The target was a GST N-terminal domain-containing protein from Actinomycetota, and the sequence used may represent just one domain of it.

Target sequence: MPDRIMYVKPACPYCEGMRERLQGEGLDWEERDATTRPDWREELFSHSPRGVVPTVVEADGGVTVGLDGHG

The starting design was a 77-residue helical minibinder: DLEELLKLLKELAEKFDSKDFEEFEKILYKAESEFEKKFKNIDYDDFSDEEEKLYRLFMNIKFDYILYYEREIKKLN

Folding the sequences together gives this model.
């Protein structure tokens, strides 16, 4: 089970910025593209009601919406 | 008002179905402006049920278009 999940969409500059941040911190994550799967889109909305991507969900349930609030 | 937003969303759905993506994108630009004006300064927790439904419908339309664009339209260019 991945410890960290990032919800994304194609052609998303802030998603790319979050990838760079997570890589720079030496962290692992799984990506879930909210455009391709309705169940992943509903998961995104449960954590990020406005559907903002990127949205990162930590194993402990912590949620970060956007890259520094941007998405 | 909400009736105007719903009208824009219906037009988006119609243009998507007819594959008139030039017109779809014109309407999308207007819809993004109108949704931002309505919702930018309202906390999501304060949305009415109808506002939430309209906002979610708009987001679903956008996500569906992004997927279609990446799979179908991008190939044509």
């Amino acid at each position: 089970m991945p410890d960290r999940i990032m919800y994304v969409k194609p052609a998303c500059p802030y998603c790319e910025g979050m990838r760079e941040r997570l890589q720079g911190e030496g962290l692992d994550w799984e990506e879930r593209d909210a455009t391709t799967r309705p169940d992943w889109r509903e998961e995104l909305f449960s954590h990020s009601p406005r559907g903002v991507v990127p949205t990162v969900v930590e194993a402990d349930g912590g949620v970060t919406v956007g890259l520094d609030g941007h998405g | 008002d909400l009736e105007e937003l719903l009208k824009l969303l219906k037009e988006l759905a119609e243009k998507f179905d007819s594959k008139d993506f030039e017109e779809f994108e014109k309407i999308l630009y207007k819809a993004e402006s109108e949704f931002e004006k309505k919702f930018k300064n309202i906390d999501y927790d304060d949305f009415s049920d109808e506002e939430e439904k309209l906002y979610r419908l708009f987001m679903n339309i956008k996500f569906d278009y992004i997927l279609y664009y990446e799979r179908e339209i991008k190939k044509l260019n």

The site on the target combined a helical stretch (R41, E42, L44 and F45) with loops carrying K9 and P10, A34 to T36, and P49 to G51. The binder faced it mainly with helix 3, while the end of helix 2 and the following loop lay by the target's P49 and R50. All structures and binding changes here were computed, and none was confirmed by measurement.

Every mutation was made in the binder, and each mutant was compared with the parent sequence, the best design up to that point.

## Mutant 1: Y55Q, F63W

If tested, Y55Q with F63W would be expected to come out behind the parent sequence. Both sat in helix 3, where Y55 had rested against the target's R50, and F63 against its K9, A34, T35, R41, L44 and F45. The mutant had no reliable pose. Tryptophan may have been too bulky, or the tyrosine ring may have been missed.

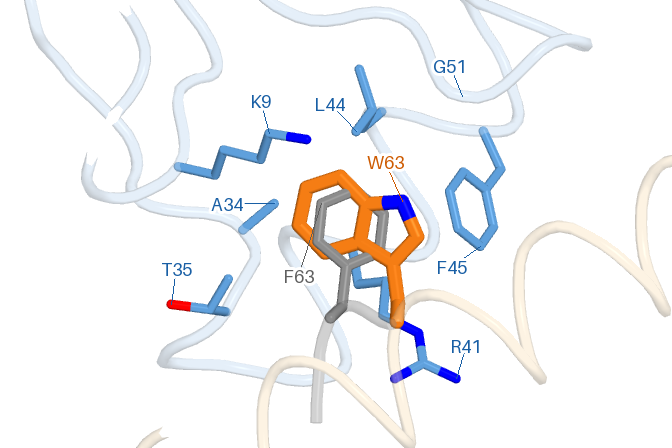
F63W beside the target's K9, A34, T35, R41, L44 and F45, with the old side chain gray, the new one orange and target residues blue. Each close-up shows one of several predicted models, with close polar atoms joined by dashes; the text counts only contacts that most of the models share.

## Mutant 2: F35V, F39Y

Relative to the parent sequence, F35V and F39Y in helix 2 made a better predicted binder, and both were carried forward. Position 35 had no steady target contact before or after, and position 39 kept its backbone hydrogen bond to the target's R50. The binder's Y55 gained a hydrogen bond to the R50 backbone, so the pair may have helped indirectly, by settling the binder against this loop.

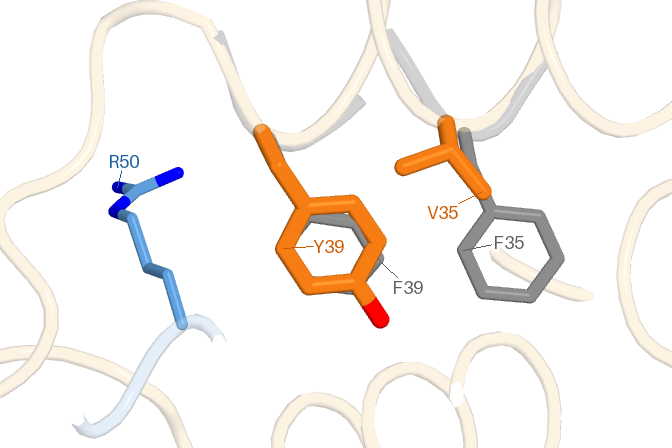
F39Y and F35V, shown with the target's R50.

## Mutant 3: I42E, Y44S, F63H

The I42E, Y44S, F63H variant was dropped, with far worse predicted binding. In the binder's loop, I42 had made a backbone hydrogen bond to the target's R50, and Y44 had leaned on its P49. Three largely nonpolar side chains became polar at once, plausibly costing hydrophobic packing, and no convincing complex emerged.

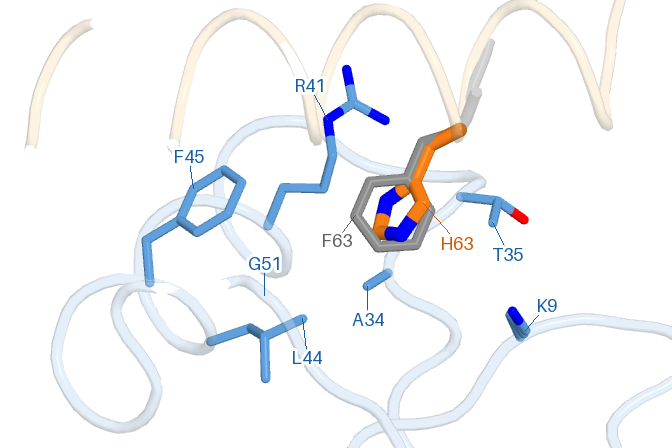
F63H among the target's A34, T35, R41, L44 and F45.

## Mutant 4: I42V, M59I, E70K

Computed against the parent sequence, I42V, M59I and E70K were negative for binding. V42 preserved the backbone bond to the target's R50. In helix 3, I59 still touched the target's F45 but lost methionine's contact with G51, and K70 traded packing on the target's P10 for a salt bridge with its D33. The binder's Y55 also lost its hydrogen bond, and the new charge pair apparently did not compensate.

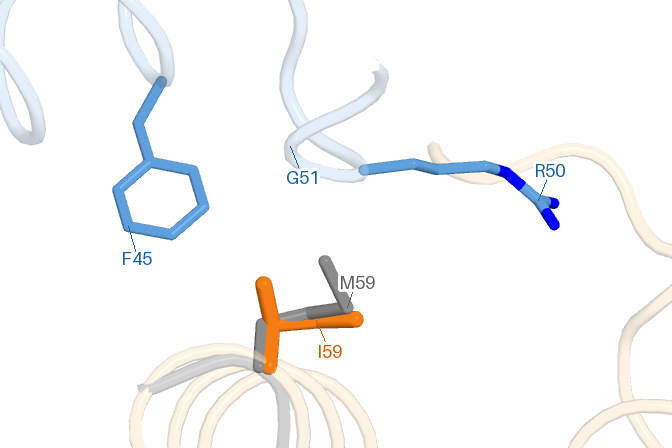
M59I near the target's F45, R50 and G51.

## Mutant 5: Y44F, M59K

In a test, Y44F with M59K would be predicted to trail the parent sequence. F44 met the target's P49 as tyrosine had. K59 kept the contacts with the target's F45 and G51 and hydrogen-bonded to its R50 backbone, while the binder's Y55 lost its own bond there. Lysine may have displaced a better partner, or paid a price for placing its charge in a snug space.

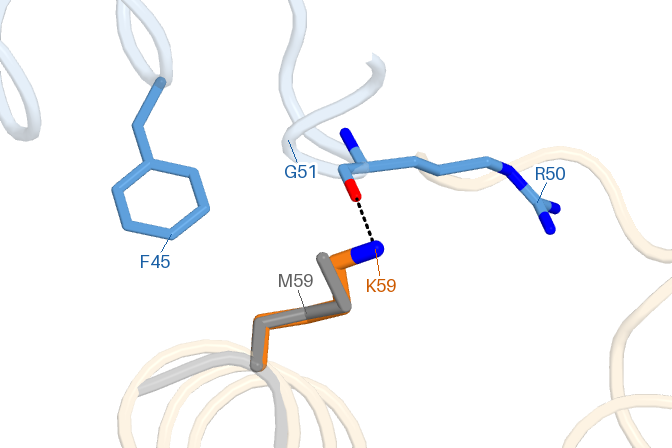
M59K with the target's F45, R50 and G51.

## Mutant 6: Y39F, Y44E, L67M

Compared with the parent sequence, Y39F, Y44E and L67M gave a much poorer modelled binder, with no dependable pose. Y39 had bonded to the target's R50, Y44 had covered its P49, and L67 in helix 3 had lain against its T35 and T36. Glutamate seemed a poor partner for a proline ring, though its effect was not isolated.

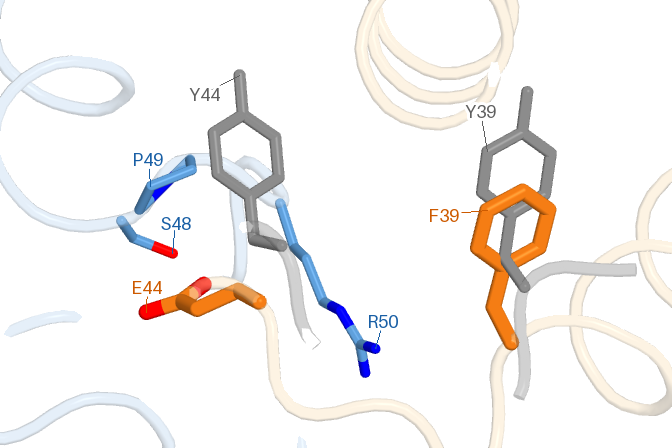
Y44E and Y39F by the target's S48, P49 and R50.

## Mutant 7: F47L

The F47L variant was discarded, as it was predicted to bind far worse. This loop phenylalanine had packed against the target's R50, and with leucine the complex could not be modelled confidently. The flat ring may have supported the arginine or held the binder's own loop in shape.

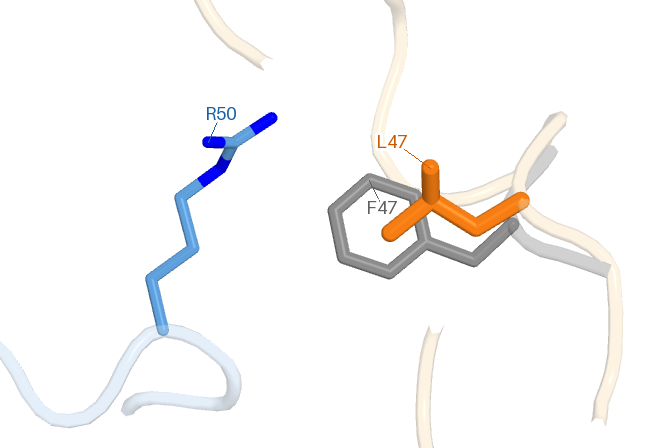
F47L, overlaid on the parent's pose, next to the target's R50.

## Mutant 8: Y44F, F63L

The computed effect of Y44F with F63L was strongly negative. The contacts of Y44 with the target's P49, and of F63 with the patch around its L44, gave way to an uncertain pose. Y44F had left the complex intact in mutant 5, so suspicion fell on the leucine.

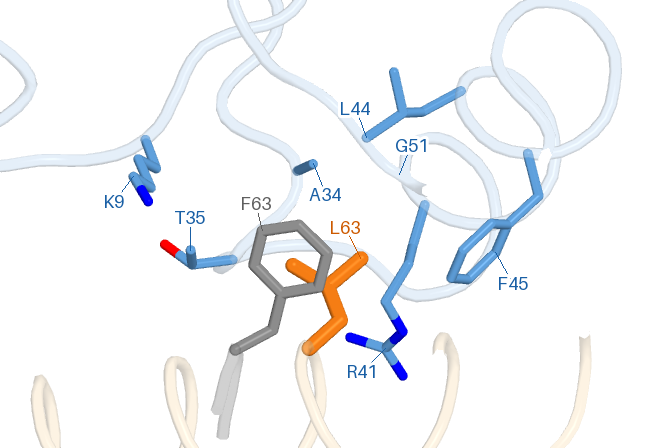
F63L facing the target's A34, T35, R41, L44 and F45.

## Mutant 9: K40G, I42V, F63L

If tested, K40G, I42V and F63L would be expected to fall far behind the parent sequence. K40 had made no steady target contact, though glycine could have loosened helix 2. I42V had previously kept its bond to the target's R50. No trustworthy pose was found, and the loss of the central F63 ring was again a likely contributor.

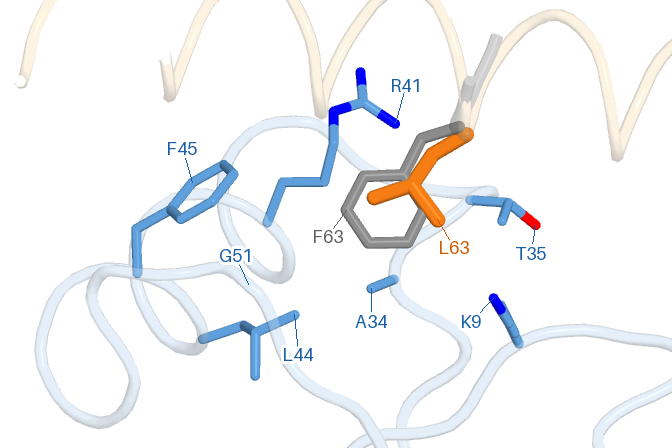
F63L and the surrounding target residues, including K9, T35, L44 and F45.

## Mutant 10: Y55I, R56K, N60D

Relative to the parent sequence, Y55I, R56K and N60D made a far weaker predicted binder that lacked a clear pose. Along helix 3, Y55 had bonded to the target's R50, R56 had formed a salt bridge with its E42 and packed on its F45, and N60 had hydrogen-bonded to its R41. Lysine and aspartate looked electrostatically suitable, but may have had the wrong geometry, and isoleucine lacked tyrosine's hydroxyl.

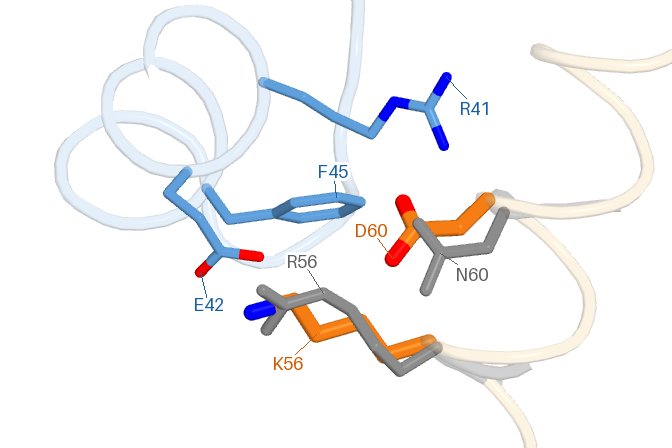
R56K and N60D, placed on the parent's pose, with the target's R41, E42 and F45.

## Mutant 11: I42V, F63Y

The I42V, F63Y variant was set aside, with much worse computed binding and no credible pose. Since V42 had been able to bond to the target's R50 in mutant 4, tyrosine was the likelier cause. Its extra hydroxyl may have found neither room nor a partner where F63 had nestled by the target's L44 and F45.

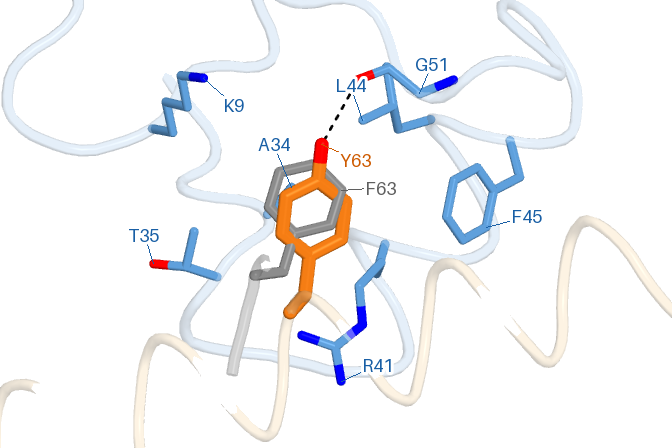
F63Y against the target's A34, T35, R41, L44 and F45.

## Mutant 12: R56I, M59S

Modelled against the parent sequence, R56I with M59S was sharply unfavorable for binding, and the pose became uncertain. Both original side chains had packed on the target's F45. Isoleucine could not replace arginine's salt bridge with the target's E42, and serine was probably too short to cover what methionine had.

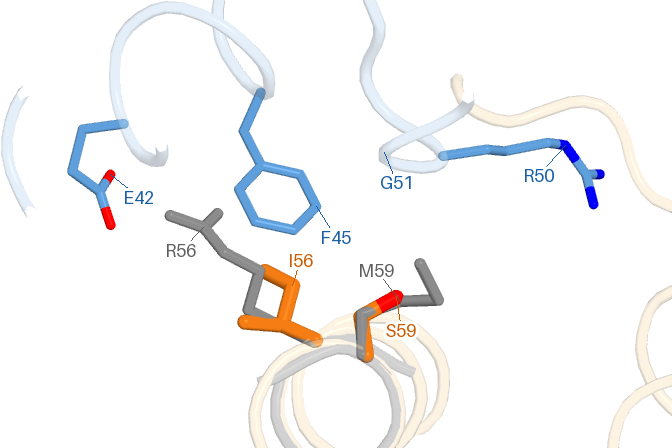
M59S and R56I, overlaid on the parent's pose, near the target's E42, F45, R50 and G51.

## Mutant 13: F63L

Tested alone, F63L would be expected to finish far behind the parent sequence. No reliable pose remained, so this mutation was enough to account for mutants 8 and 9. Hydrophobicity alone seemed insufficient: spanning the target's A34, T35, R41, L44 and F45 apparently took phenylalanine's size and flat shape.

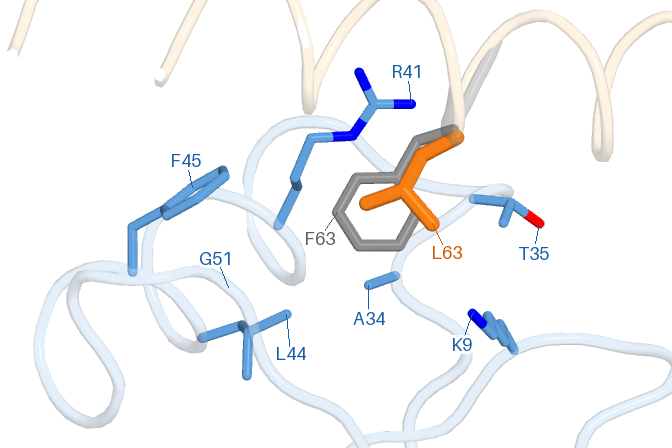
F63L, set on the parent's pose, amid the target's A34, T35, R41, L44 and F45.

## Mutant 14: E3K, Y44F, L67D

Next to the parent sequence, E3K, Y44F and L67D produced a better predicted binder, and all three were kept. Position 3 in helix 1 made no steady target contact either way. F44 still met the target's P49, and D67 lay on its T35 and T36 as leucine had, while the binder's F63 lost touch with the target's K9. Aspartate might suit threonine hydroxyls, but no new bond appeared, and the contacts did not explain the gain.

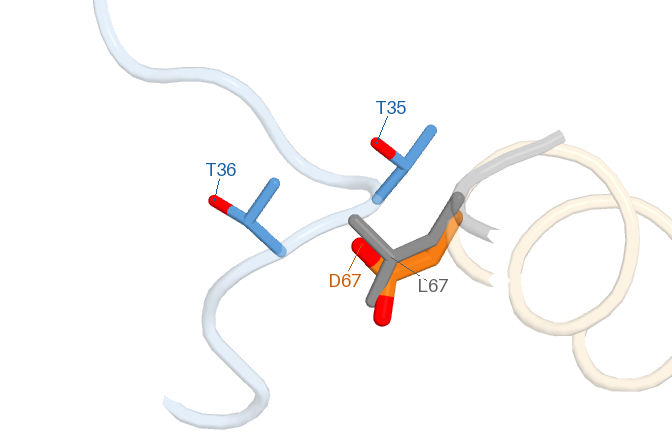
L67D beside the target's T35 and T36.

## Mutant 15: Y55W, I66W, D67M

The Y55W, I66W, D67M variant was dropped for far poorer predicted binding. W55 retained tyrosine's contacts with the target's R50. In helix 3, W66 touched the target's K9 instead of P10 and T35, and M67 kept T35 but lost T36. The binder's F44 and F63 picked up the target's R50 and A34, respectively, but Y39 lost its backbone bond to R50. The larger side chains may have shifted the binder out of its fit.

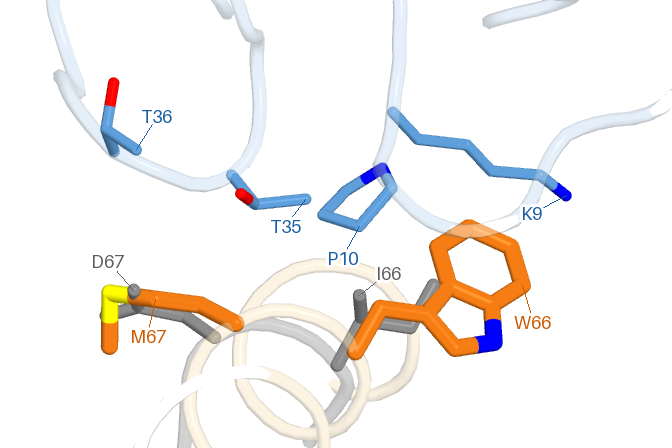
I66W and D67M with the target's K9, P10, T35 and T36.

## Mutant 16: F47E, N60W, E70Y

The computed result for F47E, N60W and E70Y was strongly negative, with no well-defined complex. F47 had only grazed the target's R50 in this parent, N60 had bonded to its R41, and E70 had rested on its P10. Tryptophan could have crowded R41, and mutant 7 had already suggested that the F47 ring mattered.

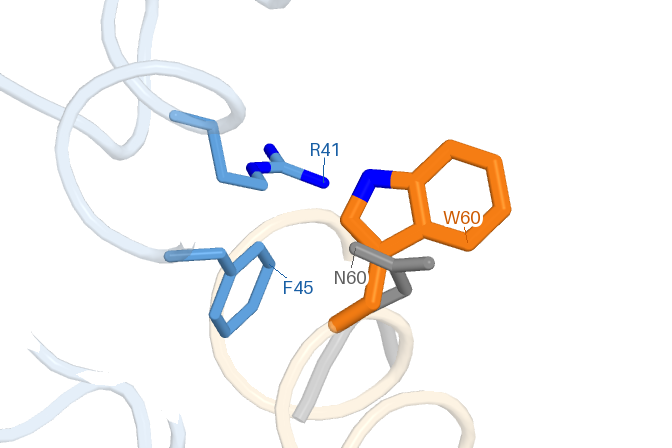
N60W, superimposed on the parent's pose, by the target's R41 and F45.

## Mutant 17: F44V

If tested, F44V would be expected to come out ahead of the parent sequence, so it was carried forward. Phenylalanine had touched only the target's P49, whereas valine packed on both P49 and R50. The binder's F63 also regained contact with the target's A34. A compact nonpolar side chain probably let the two loops sit closer.

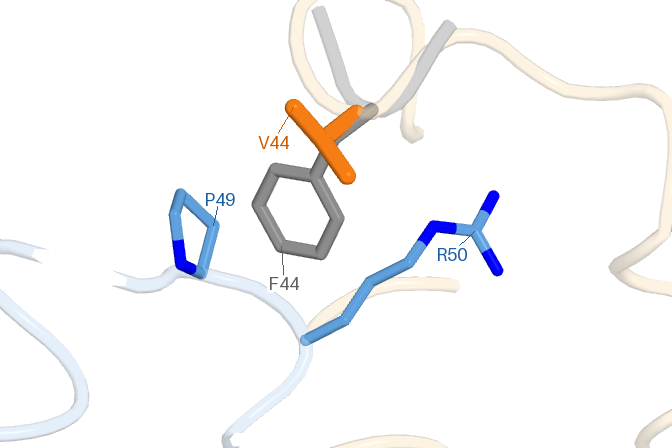
F44V next to the target's P49 and R50.

## Mutant 18: V44F, F63L

Relative to the parent sequence, V44F with F63L made a far poorer predicted binder, with no reliable pose. It undid the valine that had fitted the target's P49 and R50 and removed the ring from its A34, T35, R41 and L44. Earlier single mutants argued against both changes.

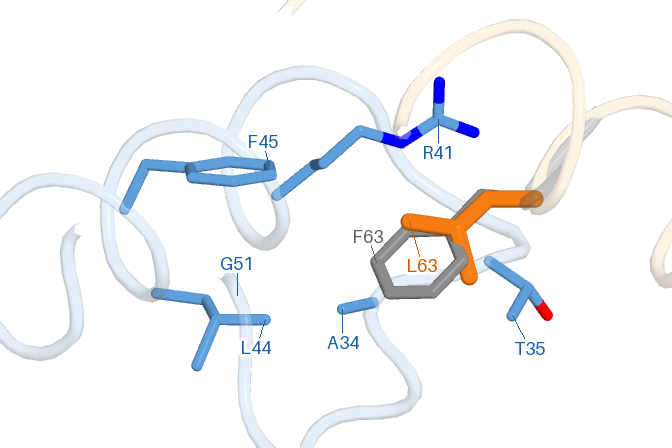
F63L, laid on the parent's pose, with the target's A34, T35, R41, L44, F45 and G51.

## Mutant 19: Y39H, Y55H, D64Q

The Y39H, Y55H, D64Q variant was rejected, with far worse modelled binding and an uncertain pose. Both tyrosines had hydrogen-bonded to the target's R50, Y39 through backbone, and D64 in helix 3 had formed a salt bridge with its R41. Glutamine removed that charge pair, and the shorter histidines may have fitted poorly around R50.

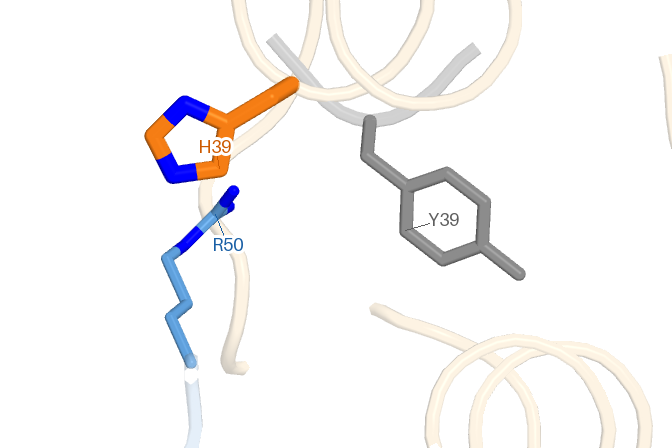
Y39H, overlaid on the parent's pose, near the target's R50.

## What the target wanted

The best design was mutant 17, which differed from the start by E3K, F35V, F39Y, Y44V and L67D. It was predicted to bind far better than the starting design, with a confidently modelled interface.

Final sequence: DLKELLKLLKELAEKFDSKDFEEFEKILYKAESEVEKKYKNIDVDDFSDEEEKLYRLFMNIKFDYIDYYEREIKKLN

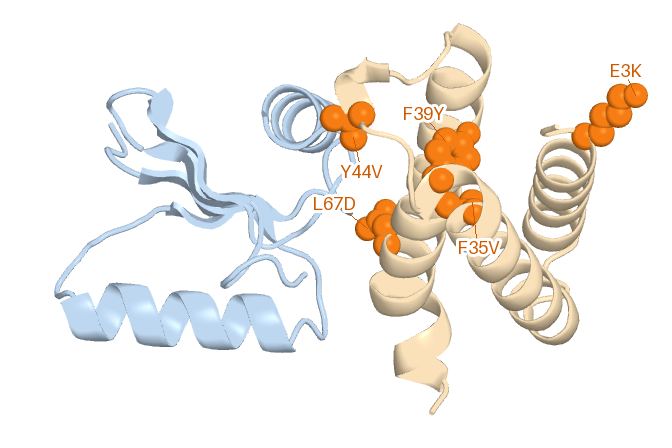
The final complex, with the target pale blue, the binder pale orange and side chains that differ from the start as orange spheres.

The predictions favored phenylalanine at binder position 63, against the target's A34, T35, R41 and L44. Every mutant that replaced it fared worse, though only leucine was tried alone. Around it, they favored keeping M59 on the target's F45 and G51, R56 paired with its E42, and N60 and D64 holding its R41. Further along helix 3, I66 and E70 covered the target's P10, and aspartate was accommodated at 67. Support for these surrounding positions came only from combined mutations.

At the target's P49–R50 loop, the predictions favored a compact nonpolar valine at binder position 44, phenylalanine at 47, Y55 bonding to the R50 backbone, and intact backbone bonds from Y39 and I42. They argued against serine or glutamate at 44, bulky replacements along helix 3, and new polar contacts that came at the expense of existing ones.